The binder covers a surface of *Varanus komodoensis* peptidyl-tRNA hydrolase made largely of loops. One stretch presents exposed nonpolar side chains, and another offers acidic side chains and backbone groups available for hydrogen bonding.

Target sequence: MASRVLVQYVVLRGDLRREPLSWPLGALVAQACHAALAVVHAHYAHADTAAYLAQGGGMRTVVLEAPDEHALSALAETLQKNGIDHKVWVEQPENVATCVALRPYPKEHVHRHLKTFKLLK

Starting binder, a 71-residue minibinder: DAEREKIRRTLRIFVEVLKNDEEHRRFFEAALSAFERGDYARAIRLLEEAAERYTNFRPGFEKLIRRLRRQ

Modelled complex:
């Protein structure tokens, strides 16, 4: 039961913040919000989502960095192949994939797919 | 020169990042083509339009426009 710590992982493209793309910080924060909301909405009925949302101030979100679109896309493909529930956020009107959010999961259940990504700084 | 090469590289990055929408790709390919011909006024006008449309990219486009104006 100690392994039932629920975490929502959010993986955001760090290159969007850096030159030459130079997205403002607030724009990047919005991407994480969009993706997190989309995946929670899509999996609202899942017991882990309900348990996660019921924690109130105890909800744990971990924001990781993908270095570019290729890394984000490879992650989404891996999650799909392994049946891990997630959403890829595509920002409009730019039509740019910006973020992958997982639904809430026990940390140990998904960690192996995420361990190569660093915390967003 | 080195400055022109930086501008070219930046335009190519924007073409690549926006390639998944054909209208966007054509637009930025037109900007790159204008730049390659030395038609900096047209390249600037296209980037100004893009900055209004794609607000998340606006700071990056404005930096590129400033570089072009110095050419």
């Amino acid at each position: 039961m100690a392994s039932r710590v629920l975490v929502q992982y959010v993986v955001l493209r760090g290159d969007l913040r850096r030159e030459p793309l130079s997205w403002p910080l607030g724009a990047l924060v919005a991407q994480a919000c969009h993706a997190a909301l989309a995946v929670v909405h899509a999996h609202y009925a899942h017991a882990d989502t309900a348990a996660y949302l019921a924690q109130g101030g105890g909800m744990r979100t971990v924001v990781l960095e993908a270095p570019d679109e290729h890394a984000l896309s490879a992650l989404a493909e891996t999650l799909q192949k392994n049946g891990i529930d997630h959403k890829v956020w595509v920002e409009q009107p730019e039509n740019v994939a910006t973020c992958v959010a997982l639904r809430p999961y026990p940390k140990e259940h998904v960690h192996r797919h995420l361990k190569t990504f660093k915390l967003l700084k | 020169d080195a400055e022109r090469e930086k501008i070219r590289r930046t335009l190519r990055i924007f073409v690549e990042v926006l390639k998944n929408d054909e209208e966007h790709r054509r637009f930025f390919e037109a900007a790159l083509s204008a730049f390659e011909r030395g038609d900096y006024a047209r390249a600037i006008r296209l980037l100004e339009e893009a900055a209004e449309r794609y607000t998340n990219f606006r700071p990056g486009f404005e930096k590129l426009i400033r570089r072009l104006r110095r050419q």

All structures and outcomes here come from computation, and none from experiment. Replacements are always in the binder, and each variant is built on and compared with the incumbent, the best design so far.

## Variant 1: Leu18Phe, Asp21Asn, Asn56His

Leu18 grazes target Glu94 and Val96, and Asp21 rests on target Asn95. Asn56 contacts target Trp23 and hydrogen-bonds to Glu91 and Glu94.

With these replacements, the binder is predicted to grip the target better, and all three carry forward. Phe18 settles against target Glu94, while Asn21 eases away from Asn95. His56 bonds to target Glu91 and touches Trp23, Ala27 and Glu94. Larger rings and one less negative charge may suit this acidic patch, though their contributions cannot be separated.

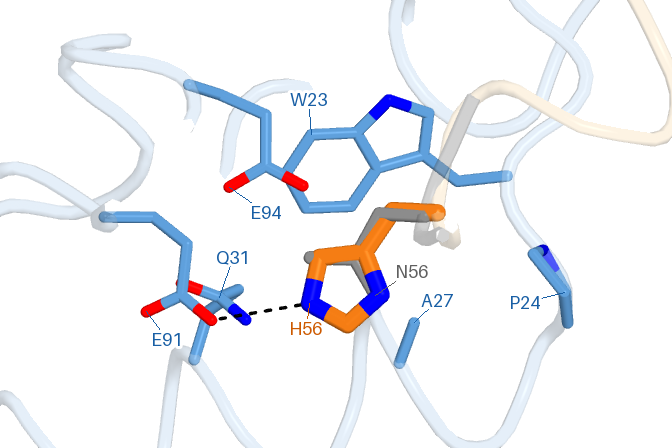
Asn56His near target Trp23, Ala27, Glu91 and Glu94, with the old side chain gray, the new one orange and target residues blue. In every panel, a dashed line is a polar contact in that particular model; the text counts only contacts that most of the models share.

## Variant 2: Phe18Tyr, Phe57Ala

Phe18 lies against target Glu94, and Phe57 nestles among target Leu21, Trp23, Glu94 and Val96.

The pair renders the binder far less potent in the prediction. Tyr18 hydrogen-bonds to target Trp23, but Ala57 hardly reaches the surface, and binder His56 loses target Glu91. Removing the ring at 57 probably leaves a nonpolar hollow unfilled, although Tyr18 may share the blame.

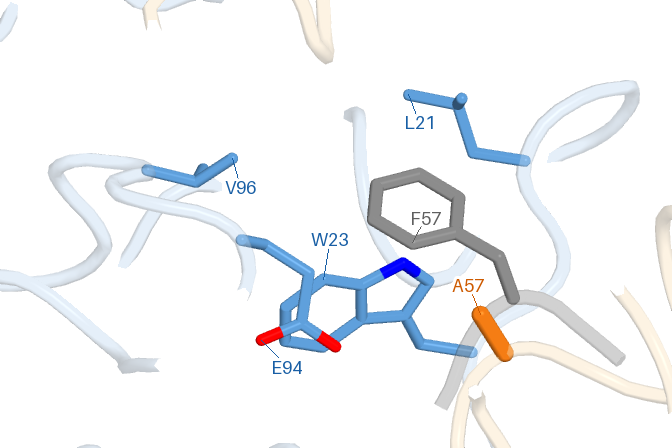
Phe57Ala with target Leu21, Trp23, Glu94 and Val96.

## Variant 3: Val17Thr, Arg53Lys

Val17 contacts target Leu21, and Arg53 only brushes target Pro93.

On a quick pass, the pair seems to help predicted binding, and both join the incumbent. Threonine keeps valine's branched shape, and lysine keeps arginine's charge. The contacts are unchanged and do not explain the gain.

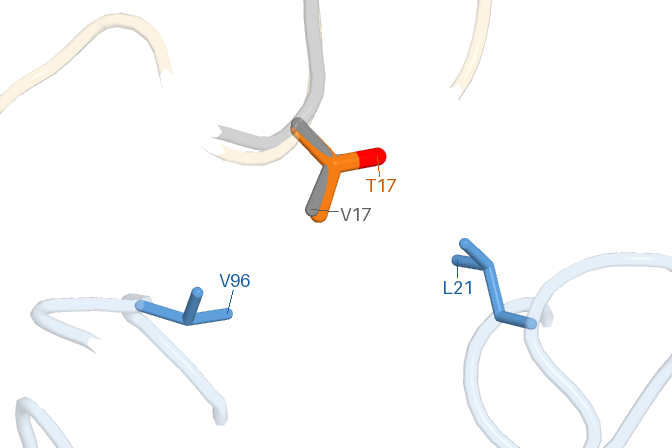
Val17Thr with target Leu21 and Val96.

## Variant 4: Thr10Asn, Thr17Val, His56Ser

Thr10 touches target Pro20, and Thr17 target Leu21. His56 lies against target Trp23 and Ala27 and bonds to Glu91.

The computed outcome for target engagement is a loss. Asn10 and Val17 keep their partners, but Ser56 retains only target Trp23, and a salt bridge from binder Lys19 to target Glu69 disappears. Serine is probably too short to reach target Glu91, and undoing Val17Thr may also cost something.

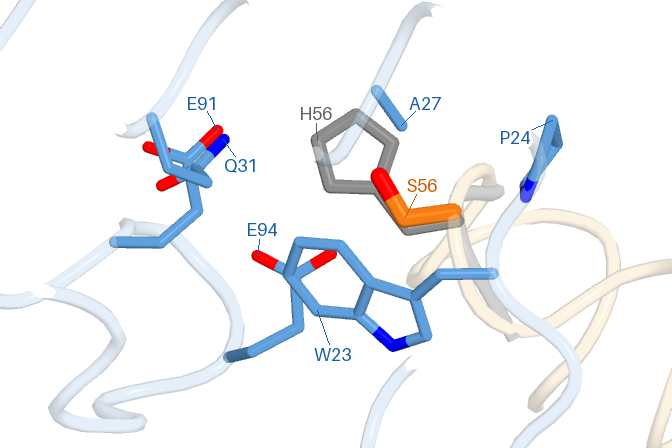
His56Ser with target Trp23, Ala27, Glu91 and Glu94.

## Variant 5: Phe27Lys, Lys63Gln

Phe27 has no lasting target contact, while Lys63 forms a salt bridge with target Glu19.

This variant probably binds worse, according to the prediction. Lys27 stays off the target, Gln63 only skims target Glu19 and Ser22, and binder His24 loses target Glu94. Leaving target Glu19 without a positive partner may matter, as may disturbing the binder's second helix.

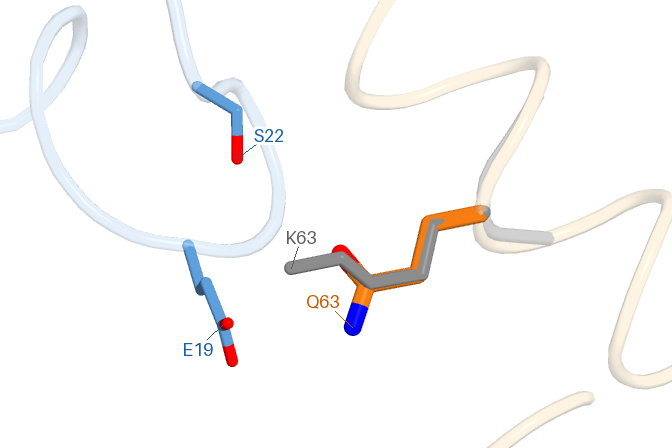
Lys63Gln with target Glu19 and Ser22.

## Variant 6: Phe18Tyr, Lys53Phe, Phe57Tyr

Phe18 meets target Glu94, Lys53 brushes target Pro93, and Phe57 fills the hollow beside target Leu21 and Trp23.

Assessed for binding, this variant is predicted to hold far less strongly than the incumbent. Tyr18 again bonds to target Trp23, and Phe53 remains peripheral. Tyr57 leaves the hollow, merely grazing target Pro24. The site may have no room for a hydroxyl, or Tyr18 may compete for it.

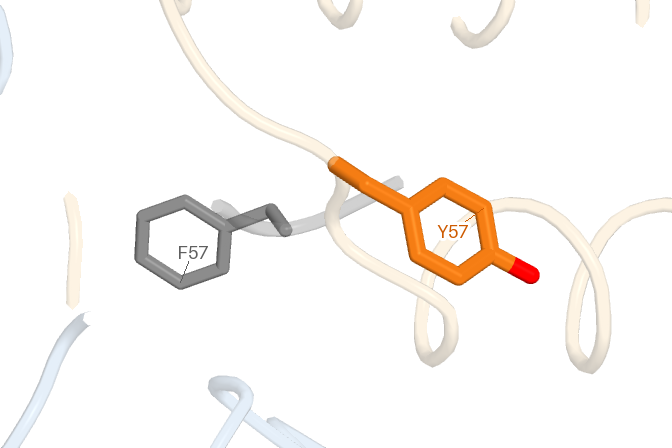
Phe57Tyr, with the old binder laid onto the new pose and no target residue close enough to draw.

## Variant 7: Lys6Arg, Glu22Pro, Lys63Gln

Lys6 and Glu22 make no consistent target contact, and Lys63 pairs with target Glu19.

With these replacements, the modelled binder grips the target better, and all three are kept. Arg6 takes over the salt bridge to target Glu19, to which Gln63 now hydrogen-bonds. This may be why Gln63 is acceptable here, unlike in variant 5. Pro22 stays off the target but may stiffen its loop: neighboring Asn21 now bonds to the backbone of target Pro93 and Glu94, while binder His24 releases Glu94.

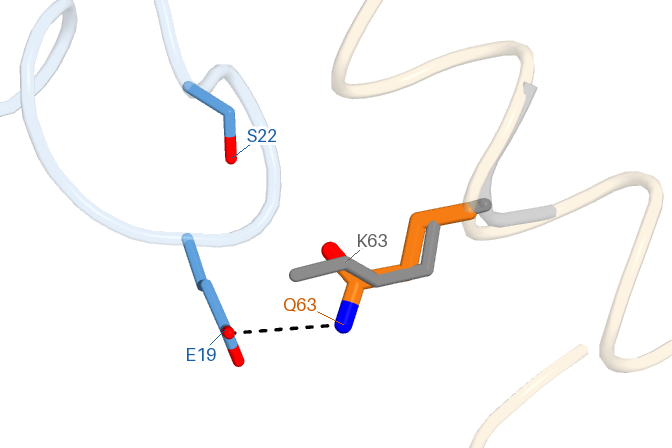
Lys63Gln with target Glu19 and Ser22.

## Variant 8: Phe14Ile, Tyr54Ile, Pro59Tyr

Phe14 covers target Pro20 and Leu21, Tyr54 covers target Pro93 and Glu94, and Pro59 meets target Pro24.

These changes render the binder much less potent in the model. Ile14 loses the target, Ile54 keeps only target Glu94, and Tyr59 sits against target Ser22 instead. Each gives up a contact with a target proline, which suggests that ring-against-ring packing matters on this surface.

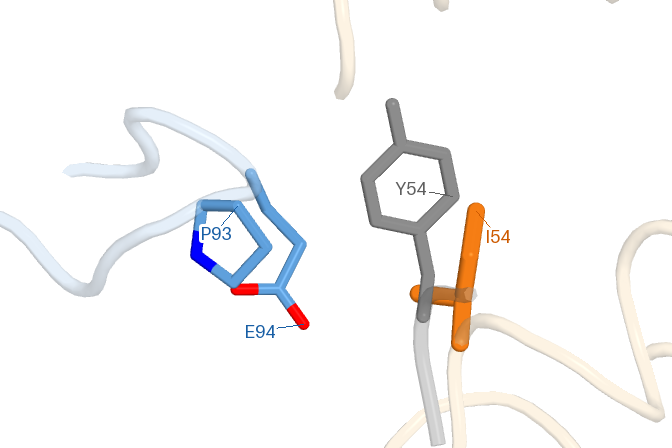
Tyr54Ile with target Pro93 and Glu94.

## Variant 9: Phe14Tyr, Val15Ile

Phe14 lies over target Pro20 and Leu21, while Val15 is off the interface.

At a glance, the pair seems neutral for predicted binding, so the incumbent stays. Tyr14 preserves the ring's contacts and adds a hydrogen bond to the backbone of target Pro20, while Ile15 makes no contact. The new bond may only repay the cost of taking the hydroxyl out of water.

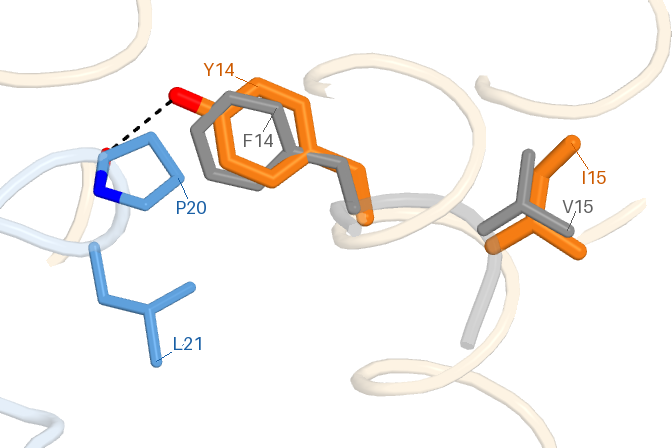
Phe14Tyr and Val15Ile with target Pro20 and Leu21.

## Variant 10: Ile13Phe, Lys19Met, Asn21Asp

Ile13 touches target Pro20, Lys19 pairs with target Glu69, and Asn21 bonds to the backbone of target Pro93 and Glu94.

The predicted outcome for engagement is a large loss. Phe13 extends to target Leu21, which binder Thr17 loses. Uncharged Met19 drops the salt bridge, and Asp21 turns to target Asn95. Aspartate lacks asparagine's side-chain hydrogen donor, and both loop changes make the binder more negative, a likely handicap near target glutamates.

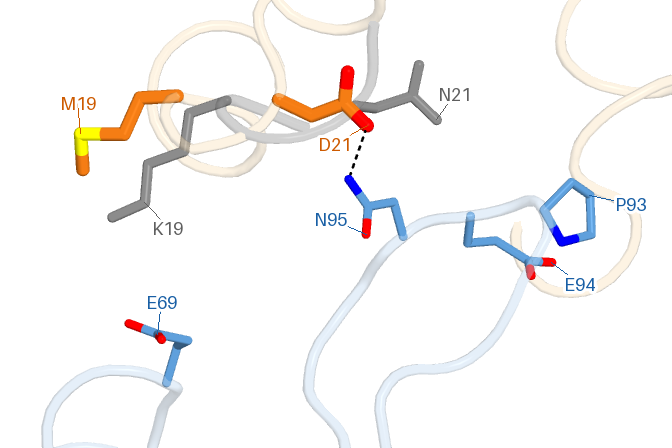
Asn21Asp and Lys19Met with target Glu69, Pro93, Glu94 and Asn95.

## Variant 11: Asn20Leu, Asn21Asp, Phe57Ile

Asn20 makes a backbone hydrogen bond to target Asn95, and Asn21 holds the backbone of target Pro93 and Glu94. Phe57 sits among target Leu21, Trp23 and Glu94.

This variant is expected to bind far worse. The model cannot place it reliably, so its contacts are unknown. Changing the loop and the central ring together plausibly removes too much support.

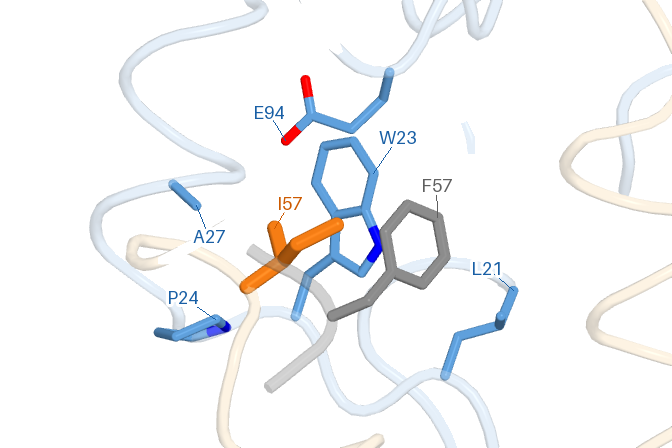
Phe57Ile with target Leu21, Trp23, Pro24, Ala27 and Glu94.

## Variant 12: Phe14Tyr, Ala50Gly

Phe14 spans target Pro20 and Leu21, and Ala50, in the third helix, is clear of the target.

In the computed assessment, this variant binds far less strongly than the incumbent. Tyr14 bonds to the backbone of target Pro20 and touches Leu21, but binder Asn21 loses its backbone partners. Since Tyr14 is tolerated in variant 9, suspicion falls on Gly50, whose flexibility may weaken the helix.

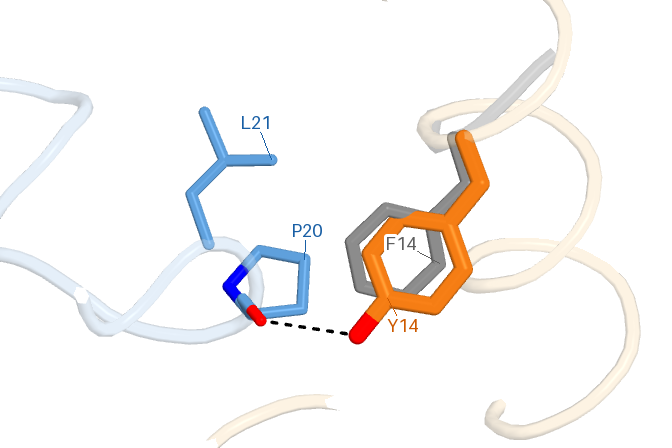
Phe14Tyr with target Pro20 and Leu21.

## Variant 13: Thr10Asn, Ile13Thr

Thr10 and Ile13 both rest against target Pro20.

With this pair, the binder is predicted to grip worse. Both new residues still reach target Pro20, and binder Arg67 gains a salt bridge to target Glu19, but binder Asn21 loses its bond to target Pro93. More polar side chains probably make a poorer cover for proline, consistent with Asn10 in variant 4.

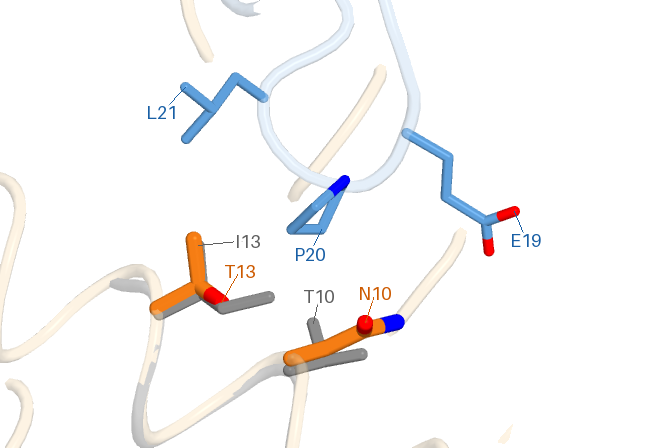
Ile13Thr and Thr10Asn with target Glu19, Pro20 and Leu21.

## Variant 14: Phe18Leu, Lys19Tyr, Tyr54Glu

Phe18 contacts target Glu94, Lys19 pairs with target Glu69, and Tyr54 lies across target Pro93 and Glu94.

The set renders the binder far less potent by prediction, and no trustworthy arrangement emerges. Leu18 is workable in the starting design, so the likelier causes are the missing positive charge at 19 and an acid introduced near target Glu94.

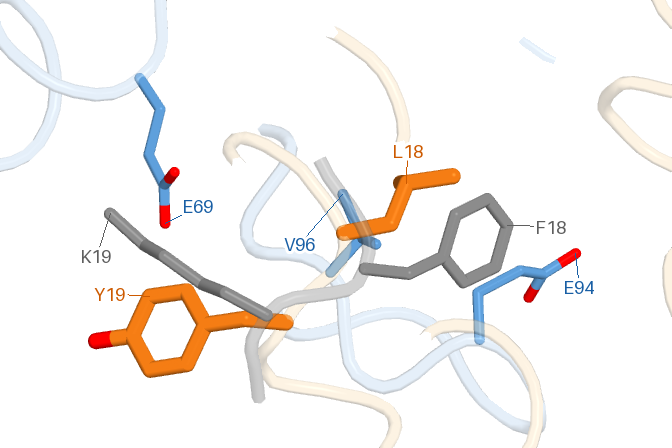
Phe18Leu and Lys19Tyr, laid onto the earlier design's pose, with target Glu69, Glu94 and Val96.

## Variant 15: Thr17Leu, Tyr54Arg, Gln63His

Thr17 touches target Leu21, Tyr54 covers target Pro93 and Glu94, and Gln63 bonds to target Glu19.

A quick look suggests these hurt predicted binding badly. Leu17 also reaches target Val96, but Arg54 hardly meets target Glu94, His63 only grazes target Glu19, and binder Pro59 leaves target Pro24. A complementary charge apparently cannot substitute for the ring at 54, though the other replacements may contribute.

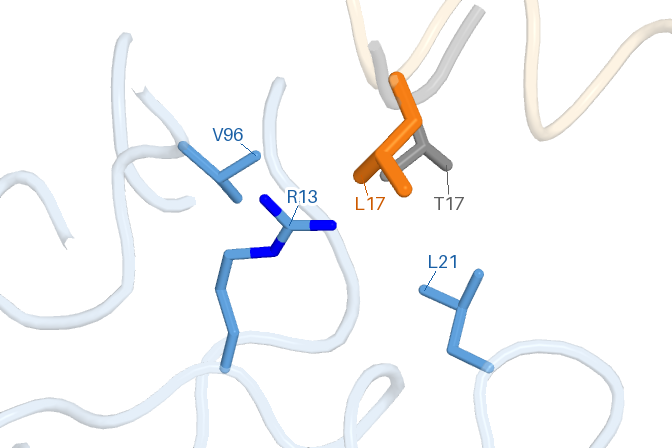
Thr17Leu with target Arg13, Leu21 and Val96.

## Variant 16: Ile7Val, Asn20Arg, Gln63Arg

Ile7 is off the interface, Asn20 bonds through backbone to target Asn95, and Gln63 bonds to target Glu19.

The modelled result for engagement is a loss. Val7 makes no contact, and Arg63 touches target Glu19 and bonds to Ser22. Arg20 lies against target Val90 and Asn95 without the backbone bond, and binder Asn21 loses its own hydrogen bonds. The long arginine may pull this loop out of position.

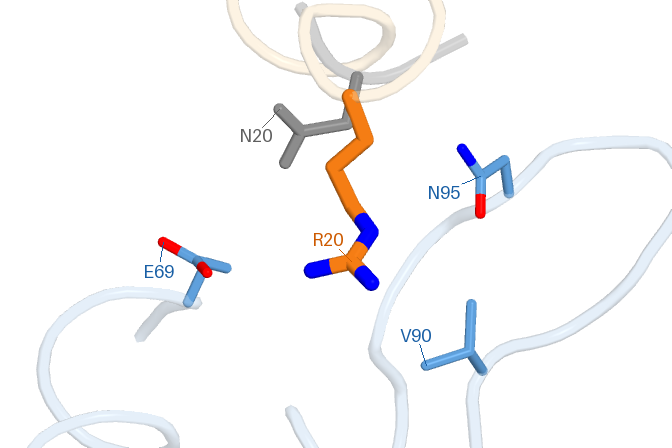
Asn20Arg with target Glu69, Val90 and Asn95.

## Variant 17: Ile13Leu, Phe18Tyr, Asn21His

Ile13 meets target Pro20, Phe18 meets target Glu94, and Asn21 holds the backbone of target Pro93 and Glu94.

This variant probably binds far worse, as modelled. Leu13 adds target Leu21, and Tyr18 bonds to the backbone of target Glu94. His21 switches to target Asn95, which loses its bond with binder Asn20. The new hydrogen bonds seem to rearrange the interface at the loop's expense.

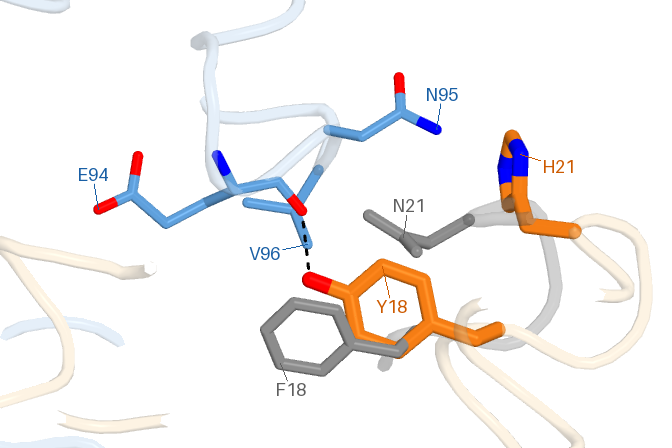
Asn21His and Phe18Tyr, with the old binder laid onto the new pose, beside target Glu94, Asn95 and Val96.

## What this target wants

The best design is variant 7, with a confidently modelled interface and far better predicted binding than the start. It carries Lys6Arg, Val17Thr, Leu18Phe, Asp21Asn, Glu22Pro, Arg53Lys, Asn56His and Lys63Gln.

Final sequence: DAERERIRRTLRIFVETFKNNPEHRRFFEAALSAFERGDYARAIRLLEEAAEKYTHFRPGFEQLIRRLRRQ

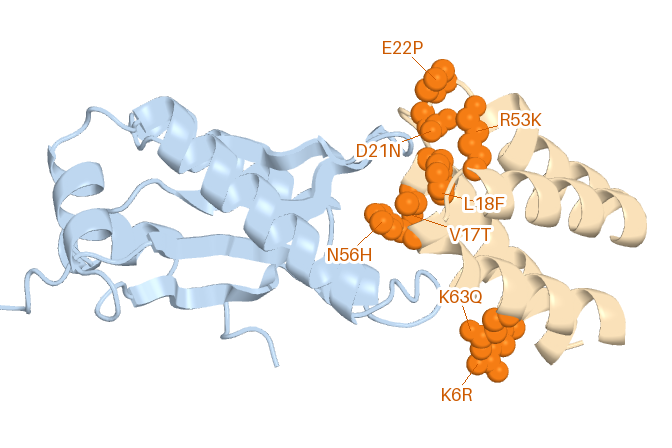
The final complex, with the target pale blue, the binder pale orange and side chains that differ from the start as orange spheres.

The predictions favor rings at the heart of the interface: binder Phe57 beside target Leu21 and Trp23, Phe or Tyr at 14 over target Pro20 and Leu21, Tyr54 over target Pro93, and Phe18 against target Glu94. Binder Thr10, Ile13, Thr17 and Pro59 complete the cover of the target's nonpolar loop.

They also favor partners for the target's acids: binder Arg6 with Gln63 for target Glu19, Lys19 for target Glu69, and His56 for target Glu91. In the binder's loop, Asn20 and Asn21, followed by Pro22, suit the target stretch from Pro93 to Asn95.

The changes to avoid, on these predictions, are replacing Phe57 or Tyr54, tyrosine at 18, acids at 21 or 54, bulky residues at 20 or 21, more polar cover for target Pro20, and glycine at 50. Every variant changes several positions, so these preferences are inferences, firmest where they recur.